Fitting a helical minibinder to a Vibrio ParB/Srx domain

This site, on a ParB/Srx family N-terminal domain-containing protein from Vibrio, mixes exposed hydrophobic side chains with acidic groups and open backbone. A binder has to cover the greasy parts without taking water from polar atoms and leaving them unpartnered.

Target sequence: MQNHLIITDQERSDDVEIISVDKLREFYNPFSAWFELMGSPITKEEVFACIEAGEAELVFTELFTQADKFTEEQANKARKNHIKKIAYFVVNGFRDPIDVECLDSDDFRINDGNHRLCAAIILGYTHIKAYLGGFLDCAYEAELLTES

Starting binder: MSLEEAVQRNVDYLKKKVAVINAYLERIPKDDDLYNGIKNQEDKIEEIMKKVEEGEISEEEALEKLKEVNLKLIKYLLKAMQLAAEEEAQQ

Predicted starting complex, target first:
């Protein structure tokens, strides 16, 4: 575990865990989460382009529960807003732990923090702060956590 | 963590989830199907704990059964949240 890649000194907490980004990625790809209905995953290149254009911005991002009903224009705007928000966290950092639900040893759900996880991946973090709900033994089995 | 610790932790987690669901149920008109479904899962948790204590099933078997309980409680939680939101919107 490379501790120098842990996000900030505000990441301490008795209820907050430090989990492996690489191991979480074996089971979950946040670039493909609810974004896949937009035709493809968000790419790192799109995030970099947004940053270079100076368009990184903490914006409201739409829930995609009915994304197949979006017009092409609505889908494109939603994609841009998700990219802007990821880019915002890449540029500005973030403090809040992500929220992960552990359903099985190969089944983890991000309840909150998909954009932050994308940013952590882009920034090359080996670990990220998370609240772990569900079955903690599944997190140990998947090696998201290790014995300390 | 030991298998015994994992079983107890997961039972405690599920009991907290039941408490959250019941809090939502207090905000809506009584729904017999939802109430009975949750009660059945509470009874299942107690049955699993008893069978592990008596040696009838292993800790590994208990952990698998608790995952099934969790999936049903997640569905009940989502339904309770939906009903509470609908009740609030009608006021």
């Amino acid at each position: 575990m490379q501790n120098h890649l842990i996000i900030t000194d505000q990441e301490r907490s008795d209820d907050v865990e430090i989990i492996s980004v690489d191991k979480l990625r074996e089971f979950y790809n946040p670039f493909s989460a609810w974004f896949e209905l937009m035709g493809s995953p968000i790419t790192k290149e799109e995030v970099f382009a947004c940053i270079e254009a100076g368009e990184a911005e903490l914006v409201f991002t739409e829930l995609f529960t009915q994304a197949d009903k979006f017009t092409e224009e609505q889908a494109n705007k939603a994609r841009k807003n998700h990219i802007k928000k990821i880019a915002y966290f890449v540029v500005n950092g973030f403090r809040d732990p992500i929220d992960v639900e552990c359903l099985d040893s190969d089944d983890f759900r991000i309840n909150d923090g998909n954009h932050r996880l994308c940013a952590a991946i882009i920034l090359g973090y080996t670990h990220i702060k998370a609240y772990l709900g569900g079955f903690l033994d599944c997190a140990y089995e998947a090696e998201l956590l290790t014995e300390s | 963590m030991s298998l015994e610790e994992a079983v107890q932790r997961n039972v405690d987690y599920l009991k907290k989830k039941v408490a959250v669901i019941n809090a939502y149920l207090e905000r809506i008109p009584k729904d017999d199907d939802l109430y009975n479904g949750i009660k059945n899962q509470e009874d299942k948790i107690e049955e699993i704990m008893k069978k592990v204590e008596e040696g009838e099933i292993s800790e590994e078997e208990a952990l698998e059964k608790l995952k099934e309980v969790n999936l049903k409680l997640i569905k009940y939680l989502l339904k309770a949240m939906q009903l509470a939101a609908e009740e609030e919107a009608q006021q």

All structures and outcomes here come from computer prediction, with nothing measured in a lab. The binder starts with helices 1 and 3 meeting around the target's Phe135. Each variant edits the current lead, the best binder so far, and is compared with it.

1. Arg9 to Val comes out behind the starting design in the prediction. On helix 1, the arginine hydrogen-bonds to the backbone of target Gly134 and lies against target Leu136. Valine is short and has no side-chain donor, which may be why the variant finds no reliable binding mode.

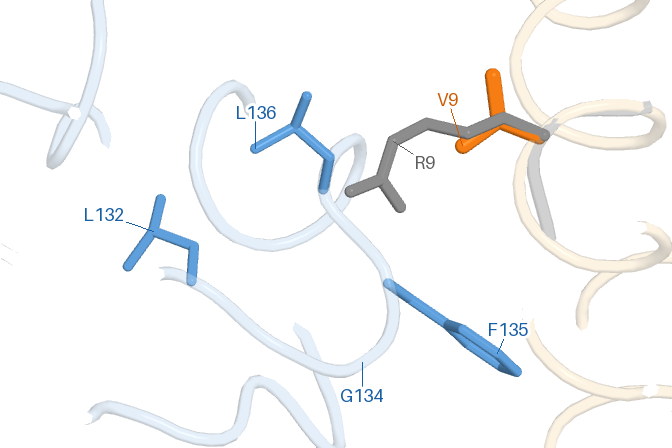
Arg9 to Val, overlaid on the earlier pose near target Gly134 and Leu136, with the old side chain gray, the new one orange and target residues blue. These views use one predicted model apiece and draw its polar contacts as dashes; the text counts only contacts that most of the models share.

2. Ala6 to Lys with Tyr13 to Lys scores below the start, and its placement is uncertain. Both sit on helix 1, where Ala6 touches target Asp137, while Tyr13 covers target Gly133 to Phe135 and hydrogen-bonds to Glu101 and the Gly134 backbone. Lysines might seem to suit those acids, but a flexible chain is probably a poor replacement for the flat ring. Either edit could be responsible.

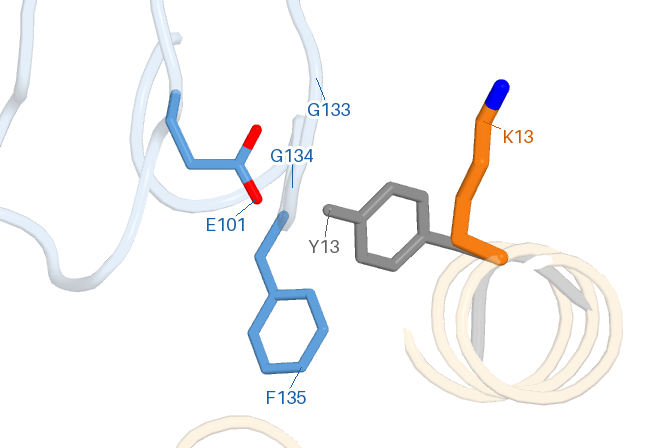
Tyr13 to Lys, overlaid on the earlier pose beside target Glu101, Gly134 and Phe135.

3. Asn10 to Arg with Asn70 to Gln is predicted to be harmful. These asparagines, on helices 1 and 3 respectively, both rest against target Phe135, and Asn10 also hydrogen-bonds to target Asp137. Longer side chains may crowd the ring, though no dependable structure emerges to show it. The starting design remains the lead.

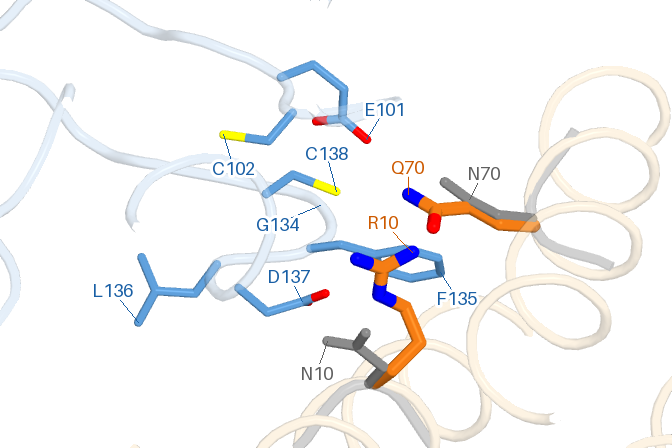
Asn70 to Gln and Asn10 to Arg, overlaid on the earlier pose around target Phe135 and Asp137.

4. Leu66 to Tyr with Leu71 to Lys, both on helix 3, comes out far ahead in the prediction. Tyr66 keeps the leucine's contact with target Phe135, and Lys71 forms a salt bridge with target Asp104 where Leu71 had no lasting partner. The binder also shifts. Its Arg9 gains a hydrogen bond to the target's Leu132 backbone, and its Tyr13 settles against target Glu101 while losing the Gly133 contact and Gly134 backbone bond. Binder Glu64 ends up near the like charge of target Glu141. The salt bridge is a plausible source of the gain, but this variant cannot separate the edits. Both enter the new lead.

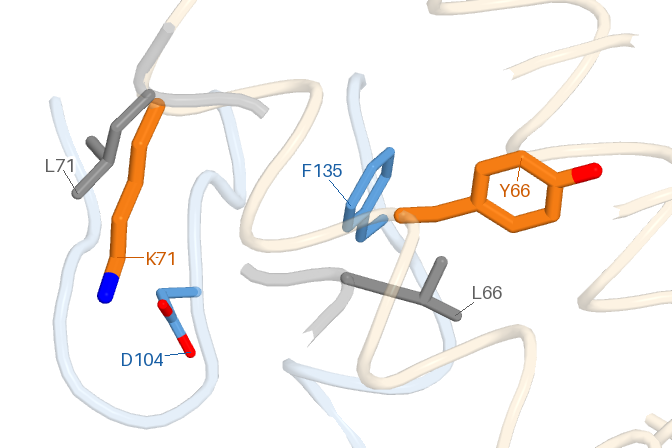
Leu66 to Tyr and Leu71 to Lys with target Phe135 and Asp104.

5. With Lys16 to Asp, predicted affinity decreases sharply. In the current lead this helix 1 lysine forms a salt bridge with target Glu11. Aspartate would turn attraction into repulsion, a likely reason that the binder can no longer be placed with confidence.

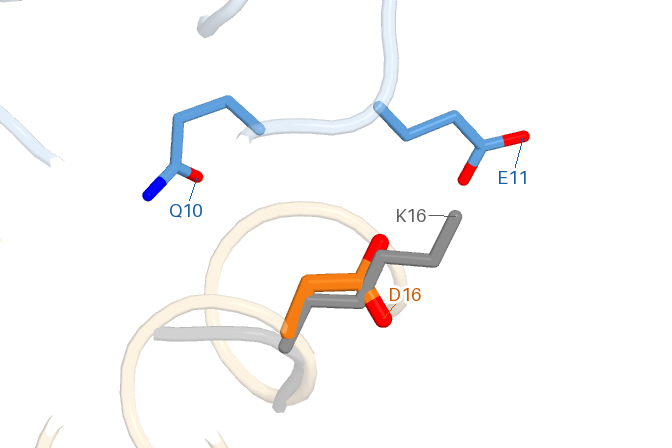
Lys16 to Asp, overlaid on the earlier pose near target Gln10 and Glu11.

6. Tyr13 to Phe with Val20 to Ala scores far below the lead and yields no trustworthy complex. Tyr13 contacts target Gln10, Glu101, Gly134 and Phe135, and phenylalanine keeps the ring but lacks the hydroxyl that bonds to Glu101. Further along helix 1, alanine trims the side chain that meets target Thr8. Either loss could matter.

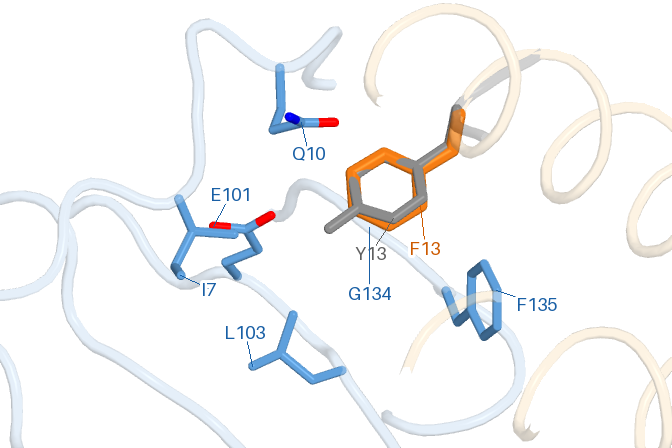
Tyr13 to Phe, overlaid on the earlier pose among target Gln10, Glu101, Gly134 and Phe135.

7. Lys71 to Gln is predicted to be very harmful. Glutamine is long and polar, but it cannot form the salt bridge with target Asp104, and the docking becomes uncertain. This single edit suggests that the charge gained in variant 4 matters a great deal, while leaving the contribution of binder Tyr66 open.

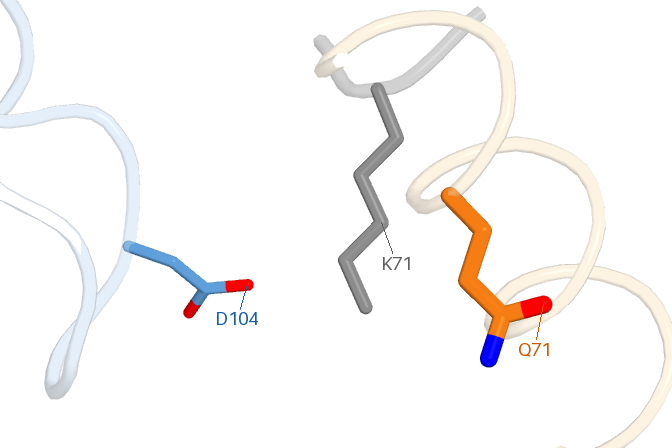
Lys71 to Gln beside target Asp104.

8. Asn10 to Arg, now alone, falls far behind in the prediction, with no well-defined binding mode. Arginine could in principle pair with target Asp137, but asparagine already hydrogen-bonds to it while fitting against target Phe135. Fit appears to count for more than charge here.

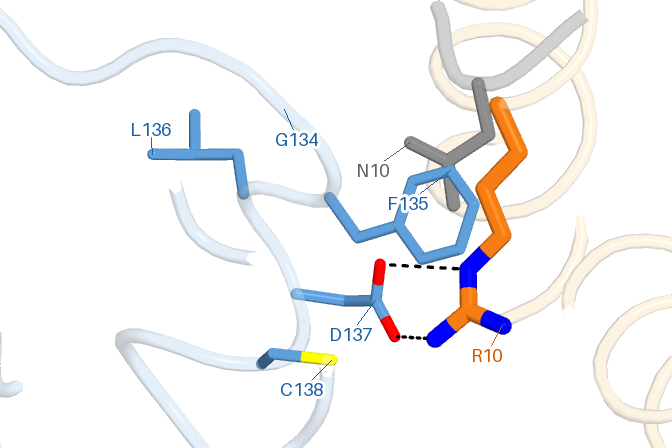
Asn10 to Arg near target Phe135 and Asp137.

9. Ile74 to Leu with Leu77 to Met, both on helix 3, scores about level with the lead. Although the binder moves, Leu74 meets target Leu103 as the isoleucine did, so either hydrophobic shape seems to serve. Leu77 only grazes target Ile7, and Met77 has no consistent partner. Neither edit is kept.

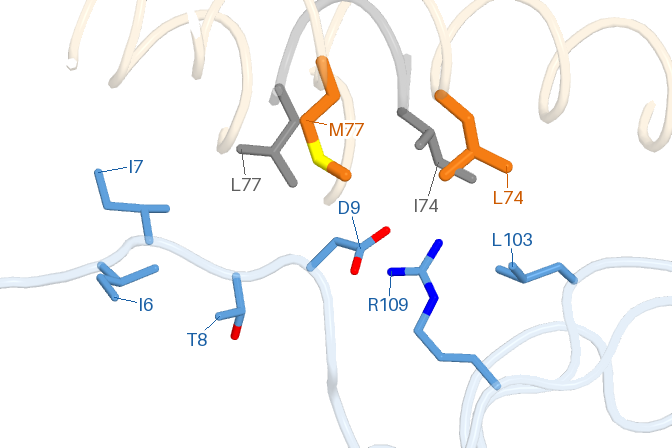
Ile74 to Leu and Leu77 to Met near target Leu103 and Ile7.

10. Arg9 to Tyr with Lys16 to Ala brings a large decrease in predicted affinity and leaves the binder's position unresolved. Tyrosine is unlikely to reproduce arginine's hydrogen bonds to the backbone of target Leu132 and Gly134, and alanine cannot pair with target Glu11. Both edits also remove positive charge facing an acidic target, and their effects cannot be told apart.

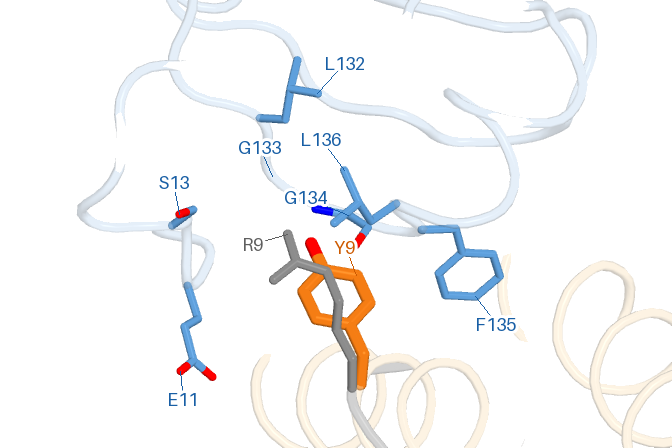
Arg9 to Tyr, overlaid on the earlier pose beside target Leu132, Gly134 and Leu136.

11. Arg9 to Tyr with Asn10 to Met also scores far below the lead, without a credible docked structure. Both replacements could offer hydrophobic surface to target Leu136 and Phe135, but they give up the arginine's backbone bonds and the asparagine's bond to target Asp137. Extra grease apparently does not pay for those losses.

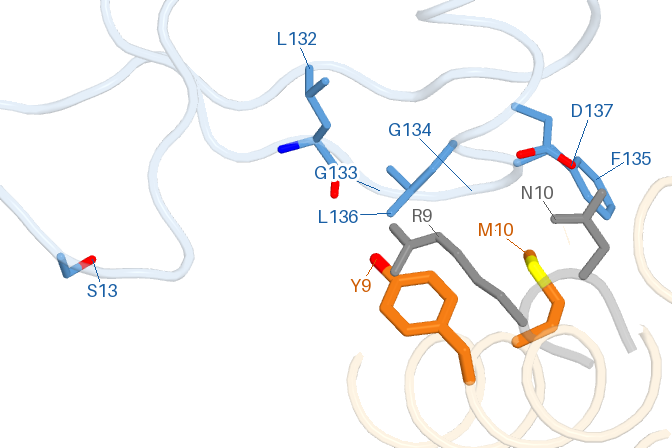
Arg9 to Tyr and Asn10 to Met along target Leu132 to Asp137.

12. Val20 to Thr is predicted to be harmless, with no real gain. Threonine has nearly valine's branched shape and keeps the contact with target Thr8, so this spot seems to tolerate a hydroxyl. The lead retains valine.

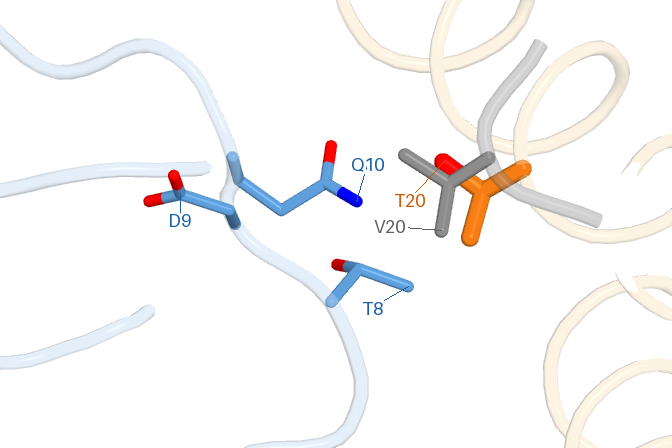
Val20 to Thr beside target Thr8.

13. Arg9 to Glu with Lys71 to Ile comes out far behind in the prediction, and no convincing complex forms. Glutamate cannot donate hydrogen bonds to the backbone of target Leu132 and Gly134, and isoleucine cannot pair with target Asp104. Both positions have already suffered from single edits, so both may contribute.

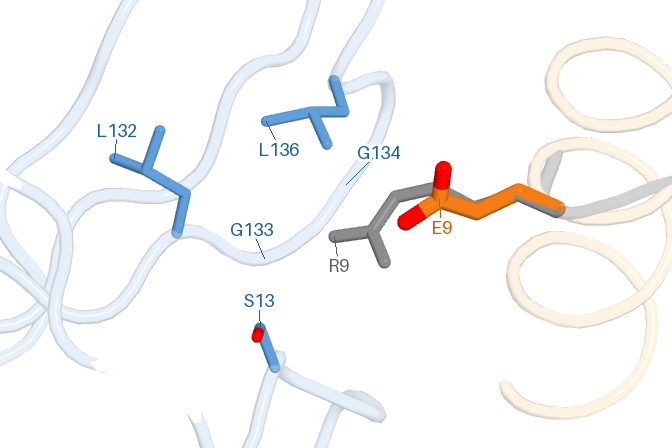
Arg9 to Glu, overlaid on the earlier pose near target Leu132, Gly134 and Leu136.

14. For Asn10 to Gln with Leu77 to Gln, predicted affinity decreases steeply and the binding mode is uncertain. Gln10 keeps the amide but adds a methylene, which may spoil the fit against target Phe135 and Asp137. Leu77 has only a marginal contact with target Ile7, making position 10 the likelier cause, though a polar residue at 77 could also unsettle the binder itself.

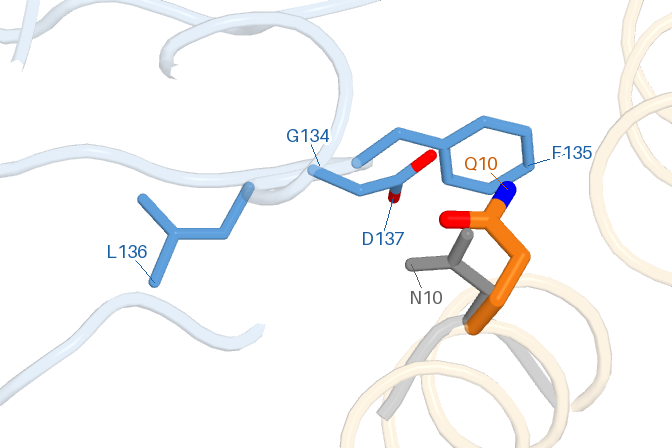
Asn10 to Gln, overlaid on the earlier pose beside target Phe135 and Asp137.

15. Ala6 to Phe is predicted to be helpful. In the current lead the alanine scarcely reaches target Asp137, whereas the ring lies against target Leu136, Asp137 and Tyr140. Covering this largely hydrophobic patch seems to outweigh the loss of the contact between binder Met1 and target Asp137. Phe6 is carried forward.

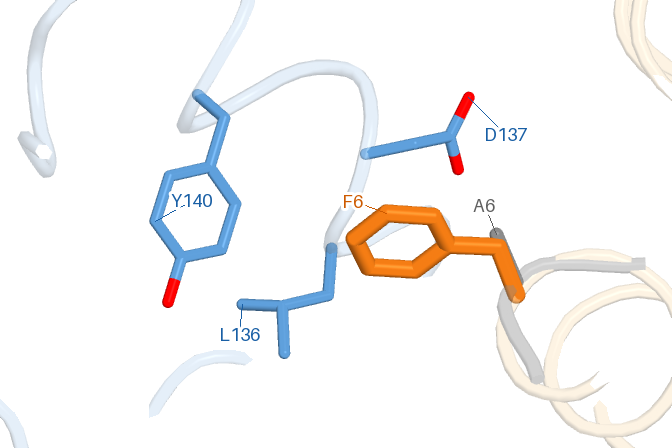
Ala6 to Phe against target Leu136, Asp137 and Tyr140.

16. Met1 to His with Met81 to Gln scores above that new lead. At the binder's N-terminal loop, histidine keeps methionine's contact with target Leu136 and also reaches target Tyr140. Position 81, on helix 3, has no persistent target contact before or after. The added ring contact is the visible explanation, but neither edit is tested alone. Both are kept.

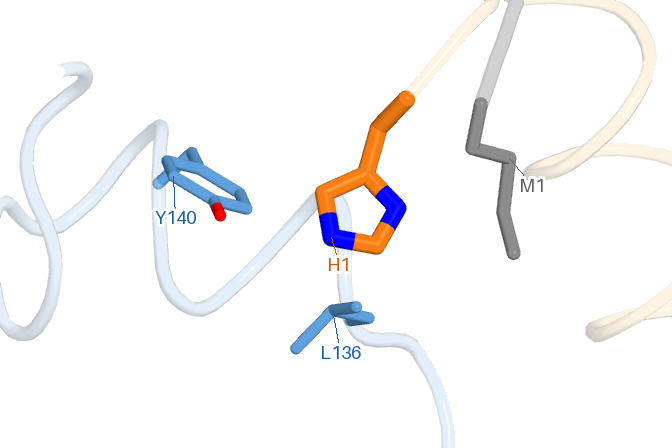
Met1 to His beside target Leu136 and Tyr140.

17. Asp12 to Asn falls far behind in the prediction, although neither side chain at this helix 1 position holds a contact with the target. The binder shifts. Its Lys67 trades a salt bridge with target Glu141 for one with Asp104, and its Asn70 loses a hydrogen bond to the target's Leu103 backbone. Binder Leu63 gains contacts with target Phe135 and Cys138, and binder Glu64 moves away from target Glu141. These mixed changes do not clearly explain so large a drop.

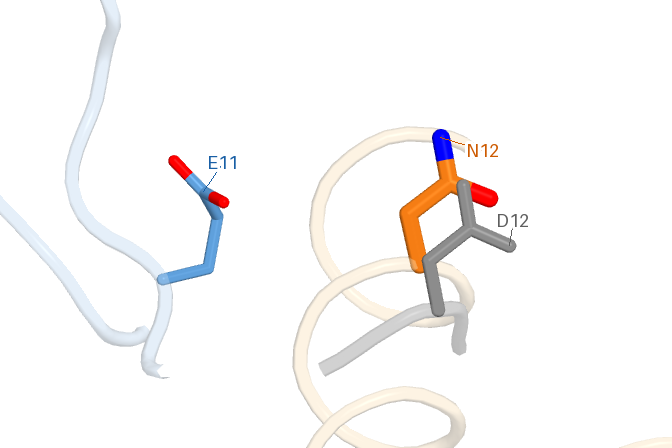
Asp12 to Asn near target Glu11.

18. Lys67 to Ala with Gln81 to Asn is predicted to be strongly harmful, leaving no reliable placement. On helix 3, Lys67 lies against target Asp104 and Phe135 and forms a salt bridge with Glu141, so alanine removes both reach and charge. That is the likelier cause, since Gln81 has no stable target partner, but the edits are not separated.

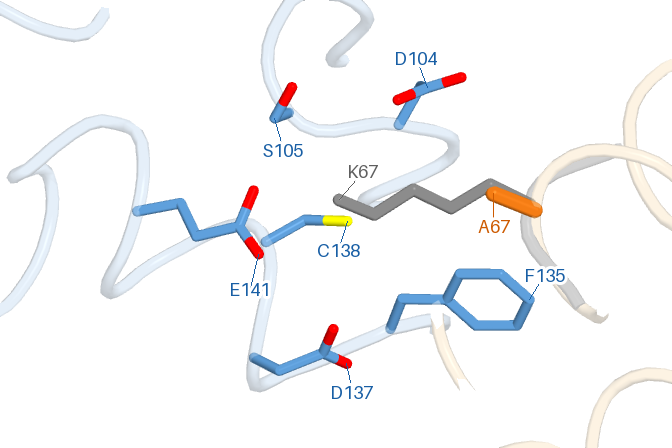
Lys67 to Ala, overlaid on the earlier pose near target Asp104, Phe135 and Glu141.

The best design overall is variant 16, which carries Met1 to His, Ala6 to Phe, Leu66 to Tyr, Leu71 to Lys and Met81 to Gln. It scores far above the start, and its interface is predicted with confidence.

Final binder: HSLEEFVQRNVDYLKKKVAVINAYLERIPKDDDLYNGIKNQEDKIEEIMKKVEEGEISEEEALEKYKEVNKKLIKYLLKAQQLAAEEEAQQ

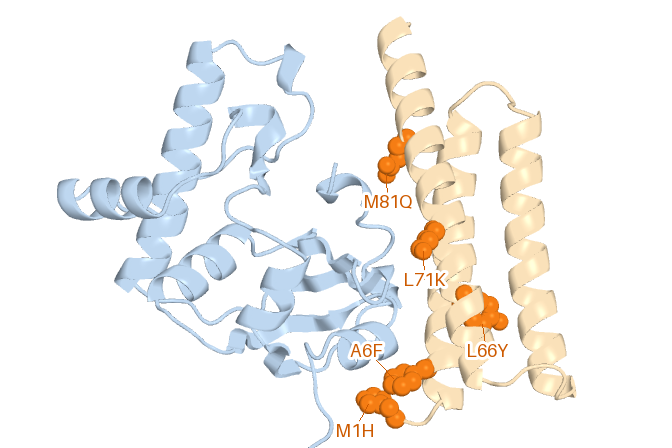
The final complex, with the target pale blue, the binder pale orange and side chains that differ from the start shown as orange spheres.

The predictions favor a binder that surrounds target Phe135, here with Asn10, Tyr13, Leu14, Tyr66, Lys67 and Asn70. Position 10 appears to need a short amide that bonds to target Asp137, and position 9 an arginine that bonds to the target backbone at Leu132 and Gly134. Binder lysines at 16, 67 and 71 answer target Glu11, Glu141 and Asp104, and Tyr13 supplies a hydroxyl to target Glu101. The evidence for 13 and 67 comes only from paired edits.

At the edge, the predictions favor an aromatic ring at binder position 6, and possibly 1, over target Leu136 and Tyr140. Positions 20, 74 and 77 tolerate the conservative replacements Thr, Leu and Met. They argue against removing or reversing the interface's positive charges, lengthening Asn10, or assuming that a residue without target contacts, such as binder Asp12, is free to change.